User: The target is a DUF5655 domain-containing protein from Streptomyces: MAELAAAVDETLLGLGQDITTTENRLYRTYRRLRNFACVCPPQKSKLLVYLKADPKEAGLVSGFSRDGTGPDHHGTGDLEVRLRPERDLERAQDQGLFRLGYAAA

The starting nanobody, numbered sequentially rather than by an antibody scheme, is: QVQLQESGGGLVQAGGSLRLSCAASGSAGIPLAMGWYRQAPGKQRELVAAIVINGYLEYANSVKGRFTISRDNAANTVYLQMNSLKPEDTAVYYCNVIYLTSGMDPVDYWGQGTQVTVSS

Predicted complex (target, then binder):
Amino acid sequence: MAELAAAVDETLLGLGQDITTTENRLYRTYRRLRNFACVCPPQKSKLLVYLKADPKEAGLVSGFSRDGTGPDHHGTGDLEVRLRPERDLERAQDQGLFRLGYAAA
Amino acid sequence: QVQLQESGGGLVQAGGSLRLSCAASGSAGIPLAMGWYRQAPGKQRELVAAIVINGYLEYANSVKGRFTISRDNAANTVYLQMNSLKPEDTAVYYCNVIYLTSGMDPVDYWGQGTQVTVSS
């Protein structure tokens, strides 16, 4: 799981030169003018990533991505992406999910 | 607006038990973590226990095996069961929730605190 988290970090930082990060034991955020990604602490078999991307625009895939909007959100909402080691990072990259979040910031 | 209401504190003899509750009214987004901090006179506020969104439970070393954190998602409430209490557990206990708001901004919310006093 540490290798997956490092690969996600590289992918997010590679989106542009204008990204700053904040990290503590509970999360790592990625910011341009505003935050566009939040990476949660790794579980045994998966990594949760929240992106500032409209779930309707991103094309939800059961078991991989879902509407991450909380019960009290009224805006466009946030995208929750669940990454398992080998294939899900490549899938998220192929679907342009990280770029969608970056572009919204 | 989010309001956190702690209850269950009080005076107890060493070796006793207390159960703290923290009810949250409202919400500001996705709860990244919920938990308890404490502050004794003349000391810094310290983490006691937390439930992280990934399901991971965190405990300070000084309370492991004696304290148990749990959550009732339907009631939007987090609990701290404190067993085998010691005088050194005497402190004000604060509930904390961290929400990931719609702007991808983690924001801390704090209760006003509840006093726990353990007599020898």

Expert: Every structure and binding outcome here comes from computation, not from experiment.

User: What do A28P, A50K and D105G do together?

Expert: The modelled interface deteriorates sharply, with no reliable pose. In the starting design, Ala28 in CDR1 grazes target Asp72, Ala50 in CDR2 grazes target Arg25, and Asp105 in CDR3 hydrogen-bonds to target Asn35. Lysine beside an arginine may be repelled, but no single substitution can be blamed.

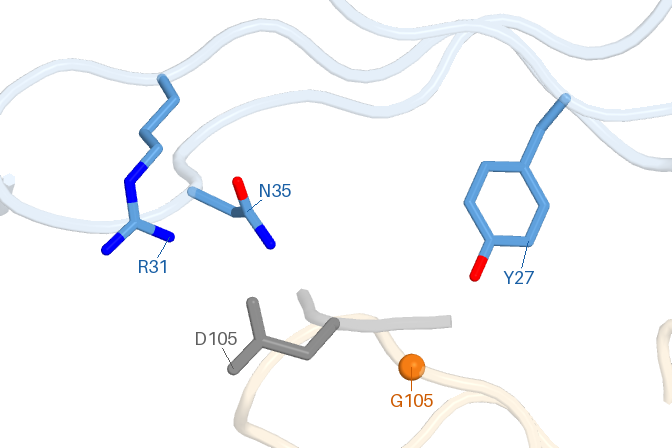
D105G near target Tyr27, Arg31 and Asn35, with the old side chain gray, the new orange and target residues blue. Each close-up shows one of several predicted models, with close polar atoms joined by dashes; the text goes by what most predictions agree on, which may be fewer bonds.

User: What about L32K, E58D and M104S?

Expert: This is a far poorer predicted binder, which cannot be placed with confidence. The binder's Leu32 rests against target Tyr27, Glu58 forms a salt bridge with target Arg25, and Met104 nestles among target residues including Phe36, Tyr50 and Leu51. Lysine and serine probably sacrifice hydrophobic contact, while aspartate shortens the acid's reach.

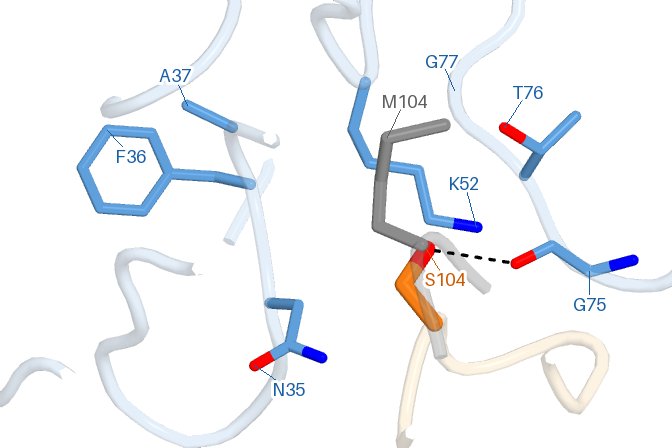
M104S with target Asn35, Phe36, Ala37 and Lys52.

User: And G29Y, L100E and S102Q?

Expert: They are expected to reduce affinity greatly, and no dependable complex emerges. In CDR3, Leu100 normally lies against target Cys38 and Tyr50, and Ser102 makes a backbone hydrogen bond to target Lys52. Burying a charge at 100 could be costly, though replacing Gly29, which skims the target near Pro71, may also matter.

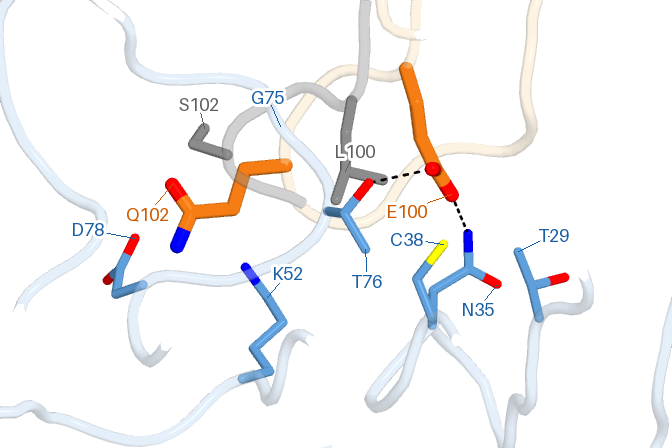
L100E and S102Q near target Cys38, Lys52 and Asp78.

User: How does the mutant with E58Q, T101G and D105L fare?

Expert: The modelled interface holds level, so the starting design remains the current lead. Gln58 stays against target Arg25 without the salt bridge, Leu105 gives up the hydrogen bond to target Asn35, and position 101 has no steady contact either way. New CDR2 contacts with target Leu26, Cys40 and Leu48 may offset these and other losses.

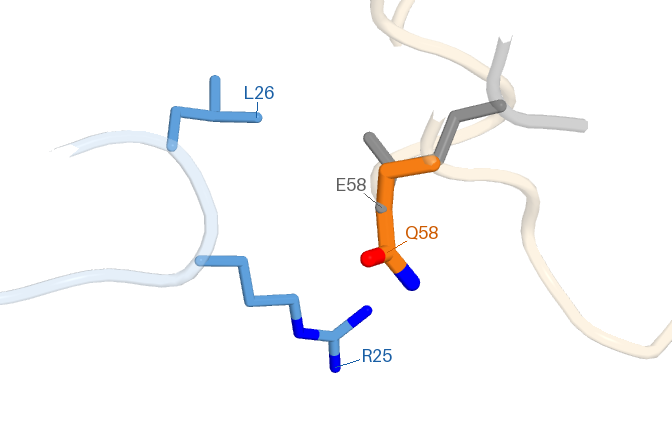
E58Q beside target Arg25 and Leu26.

User: What happens with I30L, I53Q and N54Q?

Expert: Predicted affinity is about the same, although the pose shifts. Binder positions 30 and 53 both leave target Tyr50. Gln53 instead makes a backbone hydrogen bond to target Gln43, while Gln54 trades asparagine's bonds along the target's Pro41 to Gln43 loop for bonds to its Lys46 and Glu80. The exchange appears even, and nothing is carried forward.

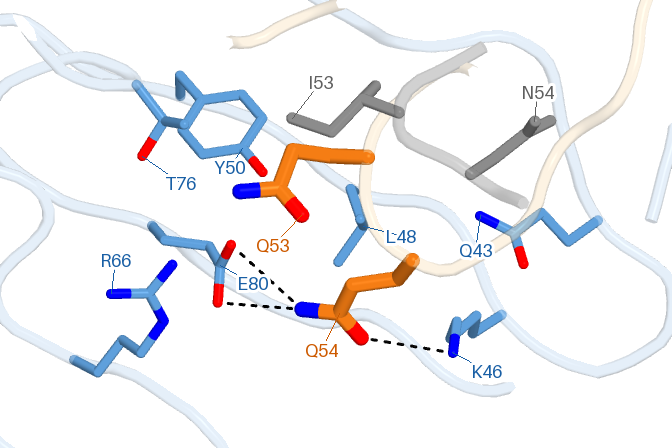
I53Q and N54Q with target Gln43, Lys46, Tyr50 and Glu80.

User: What does M104L do alone?

Expert: The modelled interface improves, and this mutant becomes the current lead. Like methionine, Leu104 makes a backbone hydrogen bond to target Asn35 and sits among the target's Phe36, Tyr50, Leu51, Lys52 and Asp78, but it also reaches Ala37. A branched, less flexible side chain probably fits this pocket more snugly, outweighing the binder's lost Ile53 contact with target Tyr50.

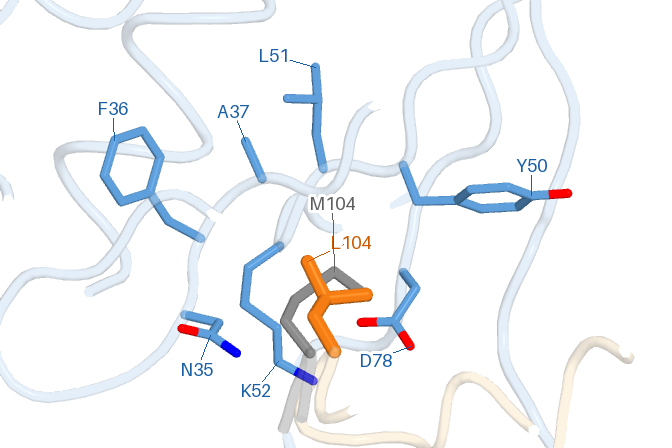
M104L among target Asn35, Phe36, Ala37, Tyr50, Leu51, Lys52 and Asp78.

User: What about P106L on that background?

Expert: Expected affinity hardly changes, and the substitution is not kept. Pro106 in CDR3 touches target Tyr27 and Thr29, whereas leucine keeps only Tyr27. The binder's Asp105 also loses its bond to target Asn35, perhaps balanced by new CDR1 contacts with target Gly68 and Tyr50.

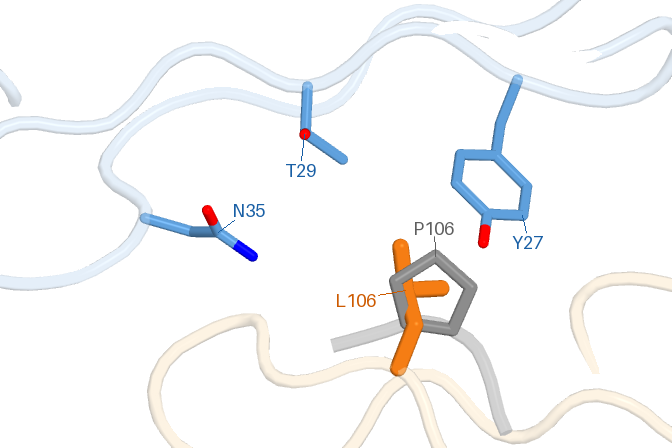
P106L near target Tyr27, Thr29 and Asn35.

User: And Y56T?

Expert: It is a comparable predicted binder, so the current lead stands. Tyr56 in CDR2 only brushes target Pro42 and Gln43, and the smaller threonine makes no lasting contact. The ring seems to contribute little in this design.

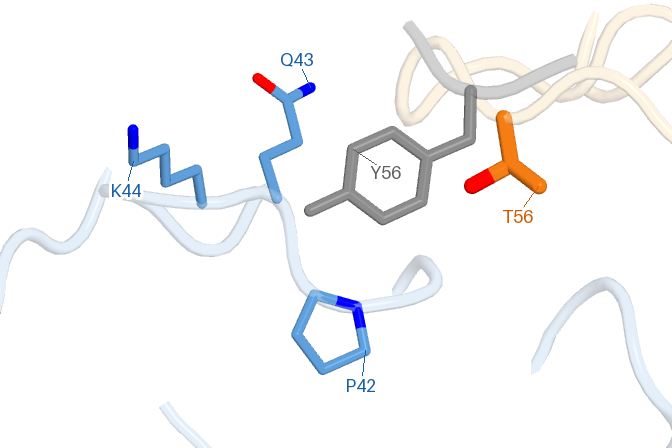
Y56T near target Pro42, Gln43 and Lys44.

User: How do I53F, S102N and L104G turn out?

Expert: Predicted affinity falls steeply, with no trustworthy pose. Glycine removes the side chain that fills the pocket at 104 and makes the loop more flexible, a plausible cause. However, the substitutions at Ile53, against target Cys40, and Ser102, bonded to target Lys52, could contribute too.

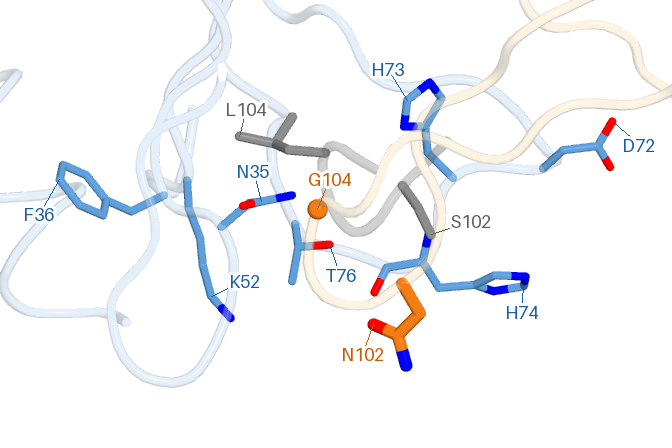
L104G and S102N with target Asn35, Phe36 and Lys52.

User: What comes of A50S, E58K and S102H?

Expert: The modelled interface deteriorates badly, leaving the binding mode uncertain. E58K replaces the salt-bridge partner of target Arg25 with a positive charge. Since neutral glutamine was tolerated there in an earlier mutant, repulsion is likelier to matter than simply losing the bridge. The effects of the binder's Ser50, also near Arg25, and the bulkier His102 cannot be separated from this.

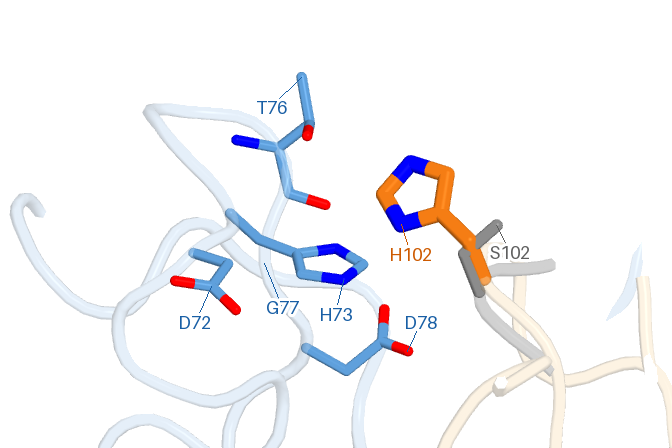
S102H near target Asp72, His73, Thr76 and Asp78.

User: What if E58Q, L104V and P106I are combined?

Expert: The result is a poorer predicted binder than the current lead. Gln58 swaps the salt bridge for a hydrogen bond to the backbone of target Arg25, and Ile106 retains proline's contacts. Val104 gains target Cys38 and a backbone bond to target Asp78 but no longer reaches target Tyr50. Valine may be too short for the pocket, though it is not tested alone.

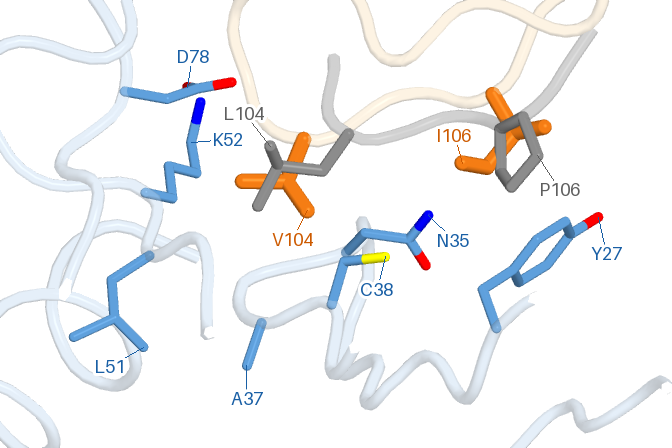
L104V and P106I with target Tyr27, Asn35, Ala37, Cys38 and Asp78.

User: What does L100V do by itself?

Expert: It is expected to reduce affinity. Leucine lies across target Cys38 and Tyr50, while valine loses both and merely grazes target His74 and Thr76. The binder's Ile30 also slips off Tyr50. Hydrophobicity alone seems insufficient at 100, where leucine's extra length reaches the target's strands.

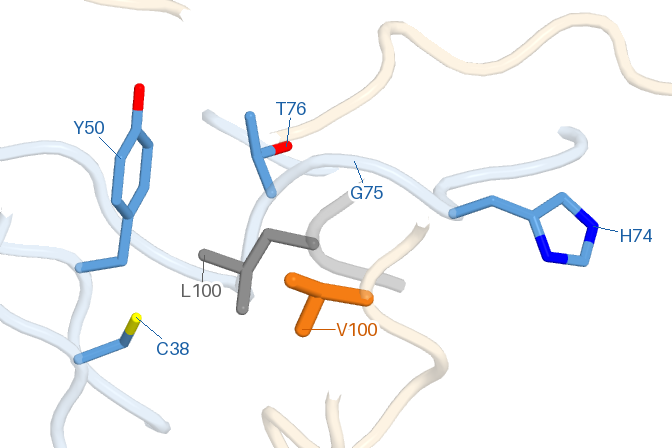
L100V with target Cys38, Tyr50, His74 and Thr76.

User: How about G29T, T101Q and P106L?

Expert: Together they are expected to enhance affinity, and all three join Leu104 in the current lead. Thr29 in the binder, like glycine, has no steady contact, Gln101 now brushes target Asp78, and Leu106 again keeps only target Tyr27. The binder's Gly103 gains a backbone hydrogen bond to Asp78, while Ile30 and Asp105 lose contacts. P106L alone was neutral, so the other substitutions or their combination probably help, perhaps by adjusting CDR3.

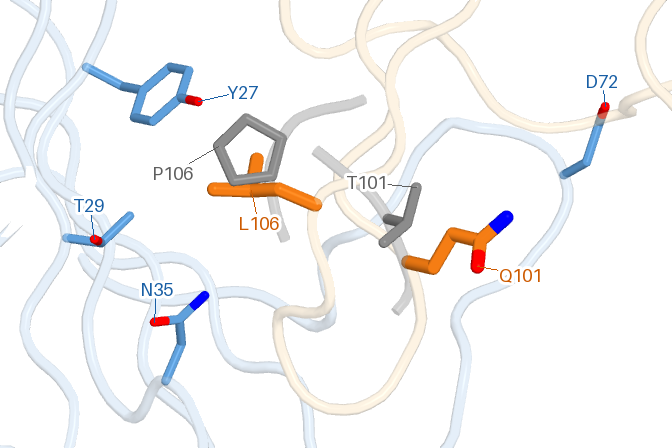
P106L and T101Q with target Tyr27, Thr29, Asn35 and Asp72.

User: What happens on reverting position 101 with Q101T?

Expert: The modelled interface deteriorates markedly. This isolates Gln101 as important in the current lead, yet the contacts do not explain why, since both residues only skim target Asp78. Threonine, branched close to the backbone, might favor a different loop shape.

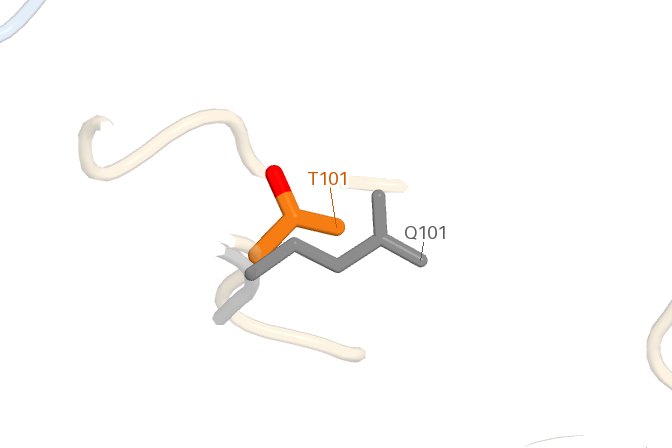
Q101T, with no target residue close enough to be drawn.

User: And Q101T together with L57T and I98V?

Expert: This is a poorer predicted binder than the current lead, though the drop is smaller than with Q101T alone. Position 57 in CDR2 stays clear of the target, Val98 in CDR3 keeps isoleucine's contact with target Tyr27, and Thr101 still brushes target Asp78. The reversion is the likely cause, but the contacts do not show why the loss is milder.

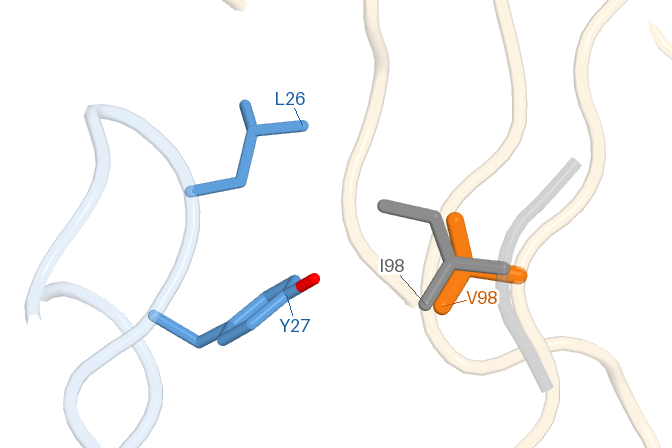
I98V beside target Leu26 and Tyr27.

User: What do I30S, A50V and Y56N do?

Expert: Expected affinity drops heavily, and the pose moves. In the current lead, the binder's Ala50 touches target Leu26 and Tyr56 rests on target Pro41. Both contacts vanish, while position 30 has none to lose. The binder's Leu32 also leaves target Tyr27, and Val52 leaves target Cys40 and Pro41. Valine may crowd position 50, though the three substitutions are not separated.

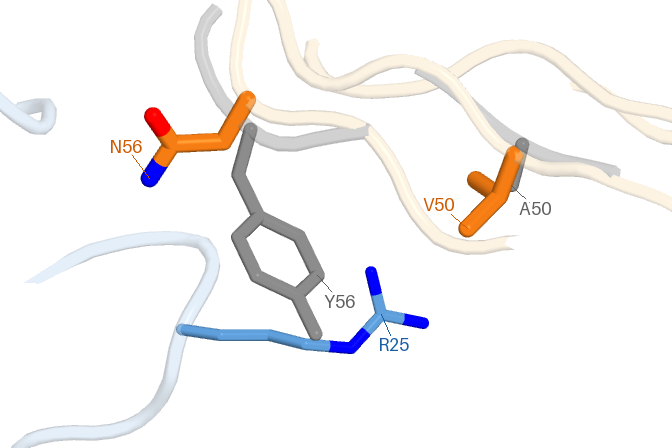
Y56N and A50V near target Arg25, with the old binder laid onto the new pose.

User: What about L32M, G103D and L104F?

Expert: The mutant is a much poorer predicted binder, without a credible pose. Aspartate at 103 puts a negative charge where glycine's backbone bonds to target Asp78, and phenylalanine may overfill the pocket at 104. Either could be responsible, and methionine may also disturb the contact between binder position 32 and target Tyr27.

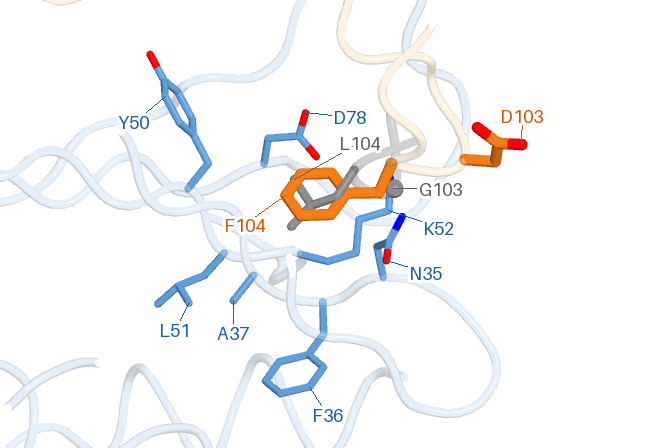
L104F and G103D with target Phe36, Tyr50, Lys52 and Asp78.

User: How does V52I fare?

Expert: It is expected to reduce affinity substantially. Val52 in CDR2 fits against target Leu26, Cys40 and Pro41, but isoleucine keeps only Leu26. A single extra methyl group apparently prevents this part of the loop from seating closely.

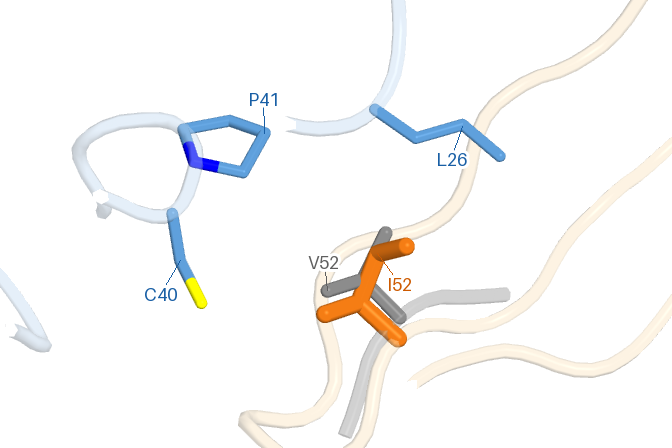
V52I with target Leu26, Cys40 and Pro41.

User: Which design comes out best overall?

Expert: The one carrying G29T, T101Q, M104L and P106L. It is a far better predicted binder than the starting nanobody, although confidence in its interface is only moderate.

Its sequence is: QVQLQESGGGLVQAGGSLRLSCAASGSATIPLAMGWYRQAPGKQRELVAAIVINGYLEYANSVKGRFTISRDNAANTVYLQMNSLKPEDTAVYYCNVIYLQSGLDLVDYWGQGTQVTVSS

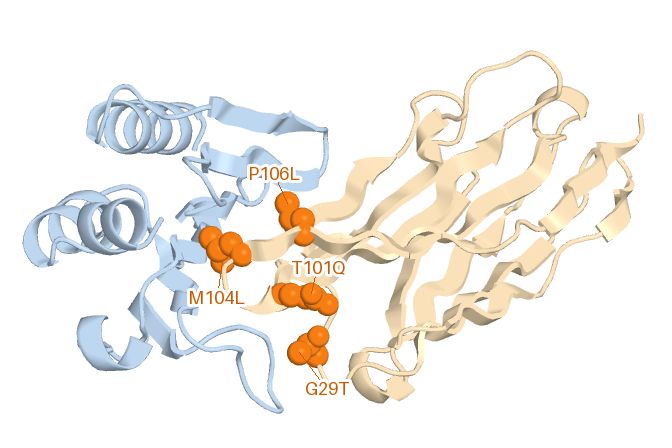
The whole final complex, with the target pale blue, the binder pale orange and the side chains that differ from the start as orange spheres.

User: What does this target want from a binder?

Expert: The predictions favor closely fitted aliphatic side chains. In CDR3, leucine at 104 fills the pocket around target Phe36, Ala37, Tyr50 and Leu51, and leucine at 100 covers target Cys38 and Tyr50. Backbone hydrogen bonds from Gly103 and Leu104 reach target Asp78 and Asn35. Glutamine is preferred to threonine at 101 despite little direct contact. The binder's Leu32, Ile98 and Leu106 gather around target Tyr27.

In CDR2, the predictions favor valine at 52, against target Leu26, Cys40 and Pro41. The best design also keeps a small Ala50, a polar Asn54 bonded to the target's Pro41 to Gln43 loop, and Glu58 paired with target Arg25, although glutamine can be tolerated at 54 or 58.

The clearest substitutions to avoid are L100V, Q101T and V52I, each unfavorable alone. With less certainty, because they appear only in combinations, the predictions also argue against positive charges near target Arg25, acids at binder positions 100 and 103, and tiny or aromatic residues at 104.